# Mutations in a minibinder against an Acidobacteriota collagen-like protein

The target was a collagen-like protein from an Acidobacteriota bacterium, possibly a single domain of it.

Target sequence: MWACLAPGPAGPAGPQGATGPDGPQGMQGIPGPAGPAGTPALSGYEIVRGPTLEVAPFWDSDYLTVECPPGKRVVGGGYDGNSINPYISAPIDIPPIDGRGWGVQGYNGVGIFRQIRVYAICVNAQ

Starting minibinder sequence: SEAIEFIIRVLRGVDDLDKTEIVTAVRKVKPKADPNYESFSDEVRERIRAFNRTAIQHVHGRATREEVSEATRKAIEALEESLQ

The two are predicted to dock like this:
Amino acid sequence: MWACLAPGPAGPAGPQGATGPDGPQGMQGIPGPAGPAGTPALSGYEIVRGPTLEVAPFWDSDYLTVECPPGKRVVGGGYDGNSINPYISAPIDIPPIDGRGWGVQGYNGVGIFRQIRVYAICVNAQ
Amino acid sequence: SEAIEFIIRVLRGVDDLDKTEIVTAVRKVKPKADPNYESFSDEVRERIRAFNRTAIQHVHGRATREEVSEATRKAIEALEESLQ
């Protein structure tokens, strides 16, 4: 029992105690998750890349897309591709992934197969 | 040919499609990368390319539905002529 000594013997039980075997008054629960940071410029930065795909000679690429992981949004994007002239390279504006992806379509202006690969630059959504 | 007829069927449905469905249609009408696809005439290839480009521009808010419909009609015409 004594587990706990306040002033005096025989612990009143407890008063009140307010306290029992708490250690030093500082026993707080585990801190909750941090609140959202104040406005950090960016957090969770990553580049997400789609697969490398072929584009036939003198033909358009497929419409290529890449999506940021859940919980992130796109803040930039582009493509890797030699001799590929893009018609579009832009954030995706179709549900349900509007704001979370990048879309590219382009033209292979040479007489051999070329390759293209789309990427998105992603950060945590706030 | 069966490929041309399939593409025509896809194109005939485009006016009823939303933007997500238009992306799927664009992927269906593009001939697979194949060095032997020269069996499509230059006119047919250019009309398919014009449809694909215009449709994706529409998905991104840079072309109107009417522009997609016109590109669709022109592609169908070229494809139907190539069946004859």

All structures and binding outcomes described here came from computational prediction, and none was measured.

## Step 1: Y37R, H58Y and S82A

Under Y37R, H58Y and S82A, binding to the target was predicted to be better than for the starting design. In binder helix 2, Tyr37 had rested against the target's Trp59, whereas Arg37 made no lasting contact. Its neighbours engaged instead: binder Pro35 packed against target Ala56 and Trp59, and binder Asn36 hydrogen-bonded to the backbone of target Pro57. Positions 58 (helix 3) and 82 (helix 4) touched the target neither before nor after.

The gain may have come from this part of helix 2 settling differently around Trp59, although the step could not separate the three mutations. All were carried forward in the new parent, the design on which the next step was built.

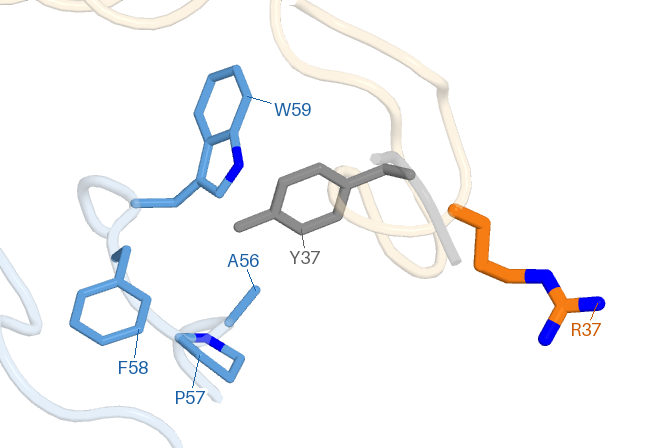
Y37R with target Ala56, Pro57, Phe58 and Trp59, showing the old side chain in gray, the new one in orange and target residues in blue. Throughout, dashed lines are the polar contacts of just the one model drawn; only those that persist from model to model count as bonds in the text.

## Step 2: V59N

Set against the parent, V59N was far worse in predicted binding. The binder's Val59, in helix 3, had packed against the target's Ile94, and with asparagine there the binder could not be placed reliably on the target. Asparagine is close to valine in size, but its amide needs hydrogen-bond partners that an isoleucine side chain cannot supply. The result suggested that this contact needed a nonpolar residue, and Val59 was retained.

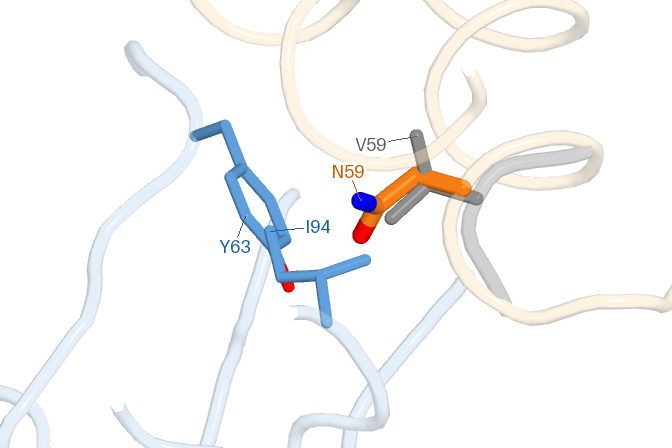
V59N with target Tyr63 and Ile94, the variant overlaid on the earlier design's pose.

## Step 3: L17M

For the mutation L17M, the prediction was improved binding relative to the parent. Position 17 lay in a binder loop, where neither leucine nor methionine made steady contact with the target. The differences appeared in helix 2: Lys30 gained packing against target Asp60 and Asp62, and Ala33 against target Trp59. Meanwhile binder Pro35 left target Ala56, and binder Asn36 lost its hydrogen bonds to target Trp59 and the Pro57 backbone.

The more flexible methionine may have let helix 2 shift, but the contacts offered no direct explanation. Met17 joined the parent.

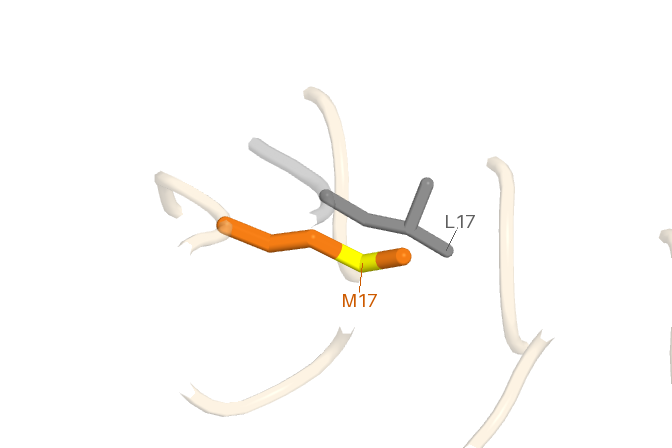
L17M, with no target residue near enough to be drawn.

## Step 4: K30Q, D34T and R62S

With K30Q, D34T and R62S, the design was predicted to bind far more weakly. Binder Lys30 had lain along the target from Trp59 to Asp62, hydrogen-bonding to the Asp60 backbone and forming a salt bridge with Asp62. The neutral Gln30 kept only packing against Asp62. Binder Asp34 had grazed target Trp59, and Arg62, in a binder loop, had packed against target Ile88; neither replacement held a contact.

Around target Trp59, binder Pro31 and Phe40 took over from Ala33 and Pro35, and binder Arg45 gained a hydrogen bond to the backbone of target Phe58. Losing the lysine's charge beside an acidic loop was a plausible cause of the decline, though the other mutations could have contributed. The parent was kept.

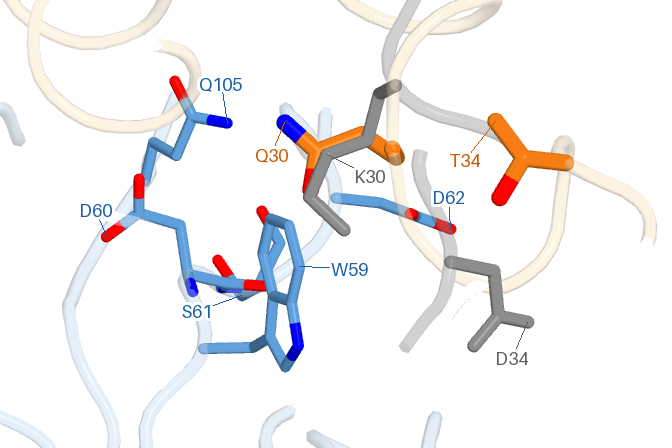
K30Q and D34T with target Trp59, Asp60, Ser61, Asp62 and Gln105.

## Step 5: T20I, A33L and I56S

In comparison with the parent, T20I, A33L and I56S gave much poorer predicted binding, and no dependable bound arrangement emerged. In helix 2, Thr20 had hydrogen-bonded to the backbone of target Pro95, which an isoleucine side chain cannot do. Ala33 had sat against target Trp59, where leucine may have been too bulky. In helix 3, Ile56 had covered target Tyr63 and Ile88, a largely nonpolar surface that a small, polar serine would fill poorly. Any of these could have been responsible, and none was kept.

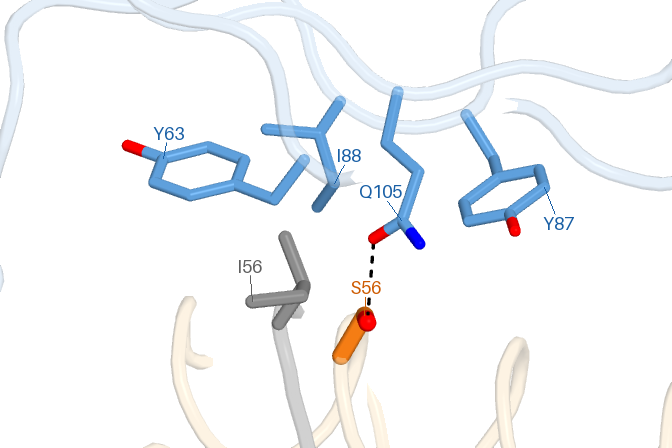
I56S with target Tyr63, Tyr87, Ile88 and Gln105.

## Step 6: A33R, N52H and R62E

The combination A33R, N52H and R62E was predicted to weaken binding greatly relative to the parent, and it too lacked a credible pose. Binder Asn52, in helix 3, had hydrogen-bonded to target Tyr87 and Gln105, a geometry that a histidine ring might not reproduce. A33R put a long, charged side chain where a methyl group had met target Trp59. R62E shortened the side chain that had lain on target Ile88 and reversed its charge. The individual effects could not be separated, and the parent stood.

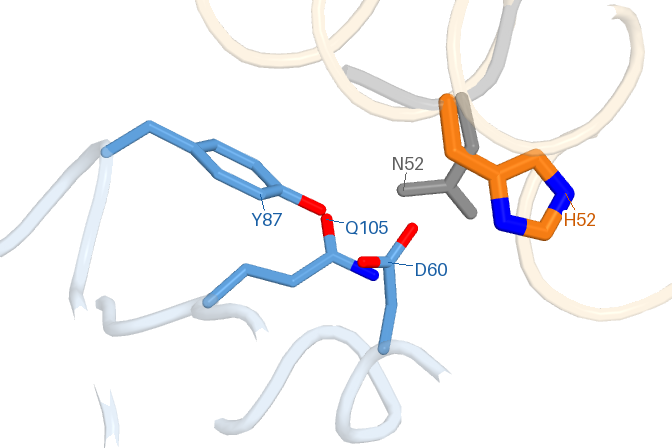
N52H with target Asp60, Tyr87 and Gln105, the variant overlaid on the earlier design's pose.

## Step 7: Q57S

Under Q57S, binding to the target was expected to be worse. Binder Gln57, in helix 3, had only brushed target Tyr87, and Ser57 only brushed target Ile88, so the contacts said little about the decline. Serine favors helices less than glutamine and covers less surface, and either difference may have mattered. Gln57 was retained.

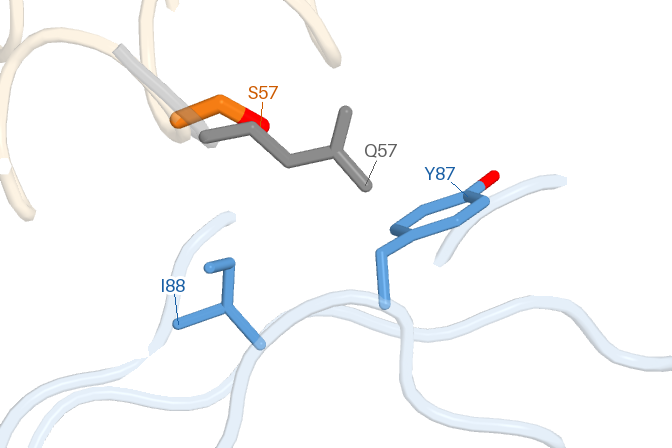
Q57S with target Tyr87 and Ile88.

## Step 8: A33D

Measured against the parent's prediction, A33D was far worse. Binder Ala33 had packed against target Trp59, but Asp33 made no stable contact. Binder Pro35 also came away from Trp59, and binder Ile56 from target Ile88. A carboxylate is costly to bury against an aromatic face, and the target's nearby Asp60 and Asp62 may have repelled it as well. This step showed that a change at position 33 alone could undermine the modelled interface. The mutation was discarded.

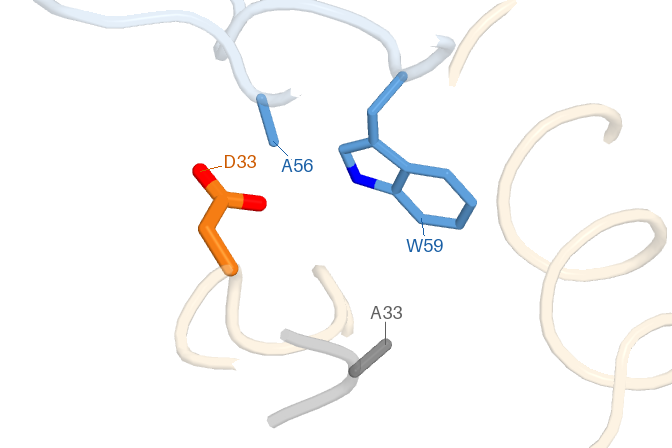
A33D with target Ala56 and Trp59, the old binder overlaid on the new pose.

## Step 9: K19D, K30F and I56M

For K19D, K30F and I56M together, computed binding was much weaker than the parent's. In helix 2, Lys19 had packed against target Ile94, which the shorter Asp19 scarcely reached. Phe30 still lay against target Trp59, Asp60 and Asp62, but could form neither the lysine's backbone hydrogen bond nor its salt bridge. Met56 kept target Tyr63 and lost Ile88.

Binder Val23 picked up target Ile94, but binder His60, in helix 3, lost its packing on target Ala90 and its hydrogen bonds to Tyr63 and the Pro91 backbone. Both helices thus gave up polar contacts, though no single mutation could be blamed. The parent was unchanged.

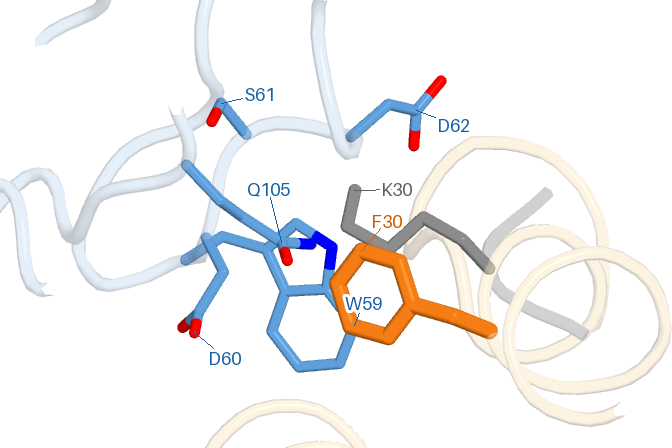
K30F with target Trp59, Asp60, Ser61, Asp62 and Gln105.

## Step 10: R37Y

With R37Y, which restored the starting residue, predicted binding was far worse. Neither Arg37 nor Tyr37 held a steady target contact in this background, and the only loss was the packing of binder Ile56 on target Ile88. The contacts therefore did not account for the size of the effect. Arginine may have helped through longer-range attraction to the acidic target loop, or by influencing the binder's local shape. The reversal supported a role for Y37R in the gain at step 1, and Arg37 stayed.

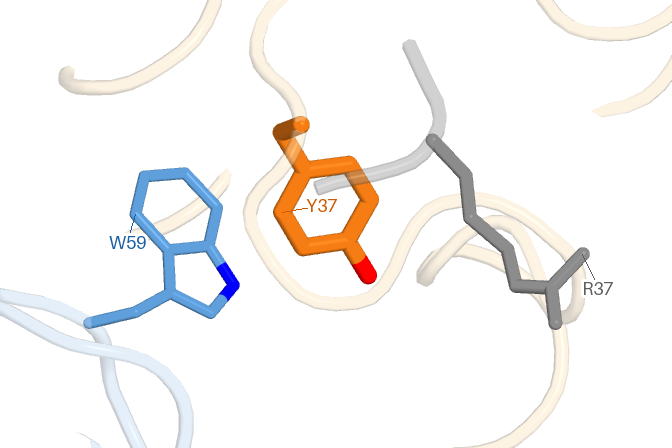
R37Y with target Trp59, the old binder overlaid on the new pose.

## Step 11: P35R

Compared with the parent, P35R was better in predicted binding. Binder Pro35, in helix 2, had packed against target Trp59, whereas Arg35 had no persistent contact. Around it, binder Asp34 gained a hydrogen bond to Trp59, despite approaching the like-charged target Asp62, and binder Arg37 packed against target Ala56. Binder Lys30 and Ala33 lost their packing on Trp59, as did Ile56 on target Ile88.

Replacing proline frees the backbone and restores an amide hydrogen, which may have let the neighbouring residues reposition. The added positive charge may also have suited this acidic region. Arg35 was carried into the parent.

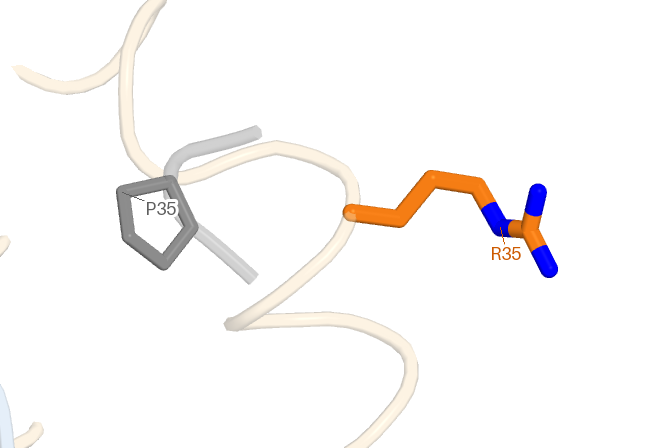
P35R, the old binder overlaid on the new pose, with no target residue near enough to be drawn.

## Step 12: K30E

The mutation K30E was predicted to leave binding far weaker than in the parent, with no reliable placement on the target. Binder Lys30 had packed against target Asp60 and Asp62, hydrogen-bonded to the backbone of the former and formed a salt bridge with the latter. Glutamate would bring a negative charge between them. This single change, consistent with the glutamine and phenylalanine variants, suggested that the site needed a positively charged hydrogen-bond donor. Lys30 was kept.

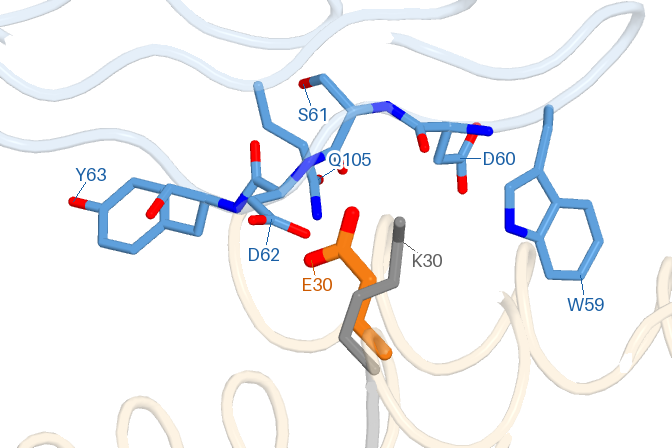
K30E with target Trp59, Asp60, Ser61, Asp62, Tyr63 and Gln105, the variant overlaid on the earlier design's pose.

## Step 13: R45Y

Under R45Y, modelled binding to the target was worse. Binder Arg45, in helix 3, had packed against target Trp59, which Tyr45 hardly touched. Binder Arg49 also lost its packing on Trp59, Asp34 traded its hydrogen bond to that residue for simple packing, and Arg37 left target Ala56. New contacts from binder Thr20 to target Pro95 and from binder Lys30 to target Ser61 did not compensate. A flexible, cationic arginine probably fitted against the indole ring more readily than a rigid tyrosine did. Arg45 remained.

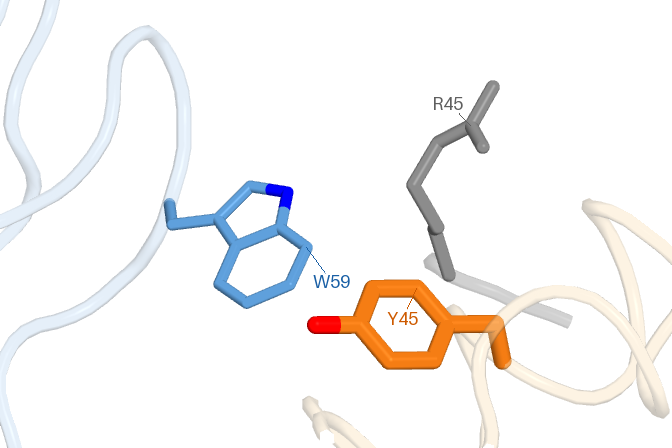
R45Y with target Trp59.

## Step 14: V23A, A33S and R62K

Relative to the parent, V23A, A33S and R62K were far worse in predicted binding, and no convincing complex was obtained. Binder Val23, in helix 2, had packed against target Tyr63, and alanine would probably leave a gap there. Binder Ala33 by now only skimmed target Trp59. R62K preserved the binder's charge but removed the broad guanidinium group from the residue lying on target Ile88. Although each change was modest, together they were poorly tolerated, and none was adopted.

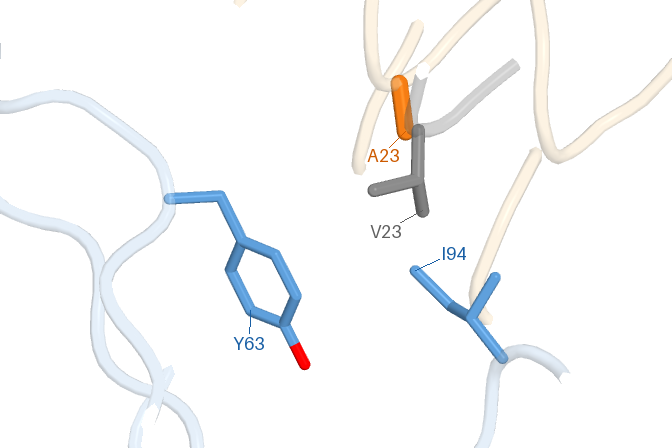
V23A with target Tyr63 and Ile94.

## Step 15: Q57M

For Q57M, predicted binding was essentially unchanged from the parent. Where binder Gln57 had grazed target Tyr87, Met57 packed against target Ile88, and binder Ile56 regained Ile88 too. In exchange, Ile56 left target Gln105 and binder Arg49 lost its hydrogen bond to target Tyr87. These changes appeared to cancel. Taken with Q57S, the result suggested that length or helix preference mattered more here than polarity. The parent kept Gln57.

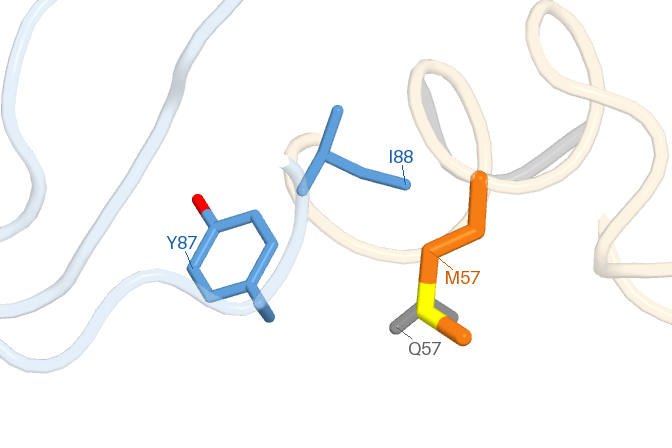
Q57M with target Tyr87 and Ile88.

## Step 16: V23I

Under V23I, binding to the target was predicted to be about the same. Binder Ile23 kept the valine's packing on target Tyr63 and also reached target Ile94, but binder Val59 lost its own contact with Ile94. The extra carbon seemed to redistribute nonpolar packing without adding to it, and Val23 was retained.

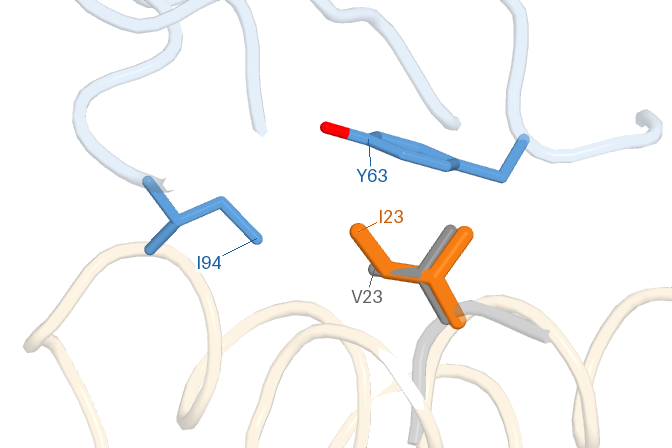
V23I with target Tyr63 and Ile94.

## The final design

The best design was the parent established in step 11, carrying L17M, P35R, Y37R, H58Y and S82A. Its predicted binding was far better than that of the starting design, and its interface was modelled with confidence.

Final sequence: SEAIEFIIRVLRGVDDMDKTEIVTAVRKVKPKADRNRESFSDEVRERIRAFNRTAIQYVHGRATREEVSEATRKAIEALEEALQ

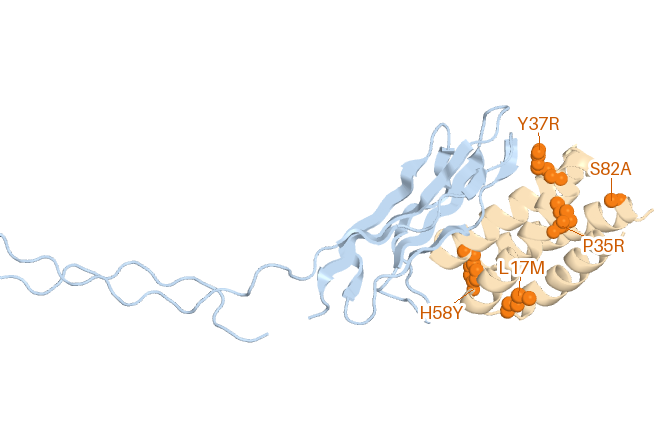
The final complex, with the target in pale blue, the binder in pale orange and the side chains that differ from the start as orange spheres.

## What the predictions favored for this target

Around the target's Trp59, Asp60 and Asp62, the predictions favored long, positively charged side chains. Binder Lys30 paired with Asp62, and Arg45 lay against Trp59. Binder Arg49, never varied, paired with Asp60 and contacted Trp59, Tyr87 and Tyr107. Binder Arg37 ended up against Ala56 and Trp59, with a hydrogen bond to the Pro57 backbone. Arginine was also preferred to proline at binder position 35, and methionine to leucine at 17, both without steady target contact.

Across the target's Tyr63, Ile88 and Ile94, the models favored nonpolar packing from binder Val23 (or isoleucine), Ile56 and Val59, flanked by Lys19 and Arg62. Hydrogen bonds accompanied this packing, from binder Thr20 to the target's Pro95 backbone, from Arg27 to Thr65 and the Tyr63 backbone, and from His60 to Tyr63 and the Pro91 backbone. Arg27 and His60 were never varied, and positions 19, 20, 56 and 62 changed only in combinations, so their individual requirements were less certain.

The predictions argued against acidic residues at binder positions 30 and 33, although Asp34 was accommodated. They also disfavored tyrosine at 37 or 45, serine at 57, and a polar asparagine at 59 facing the target's Ile94.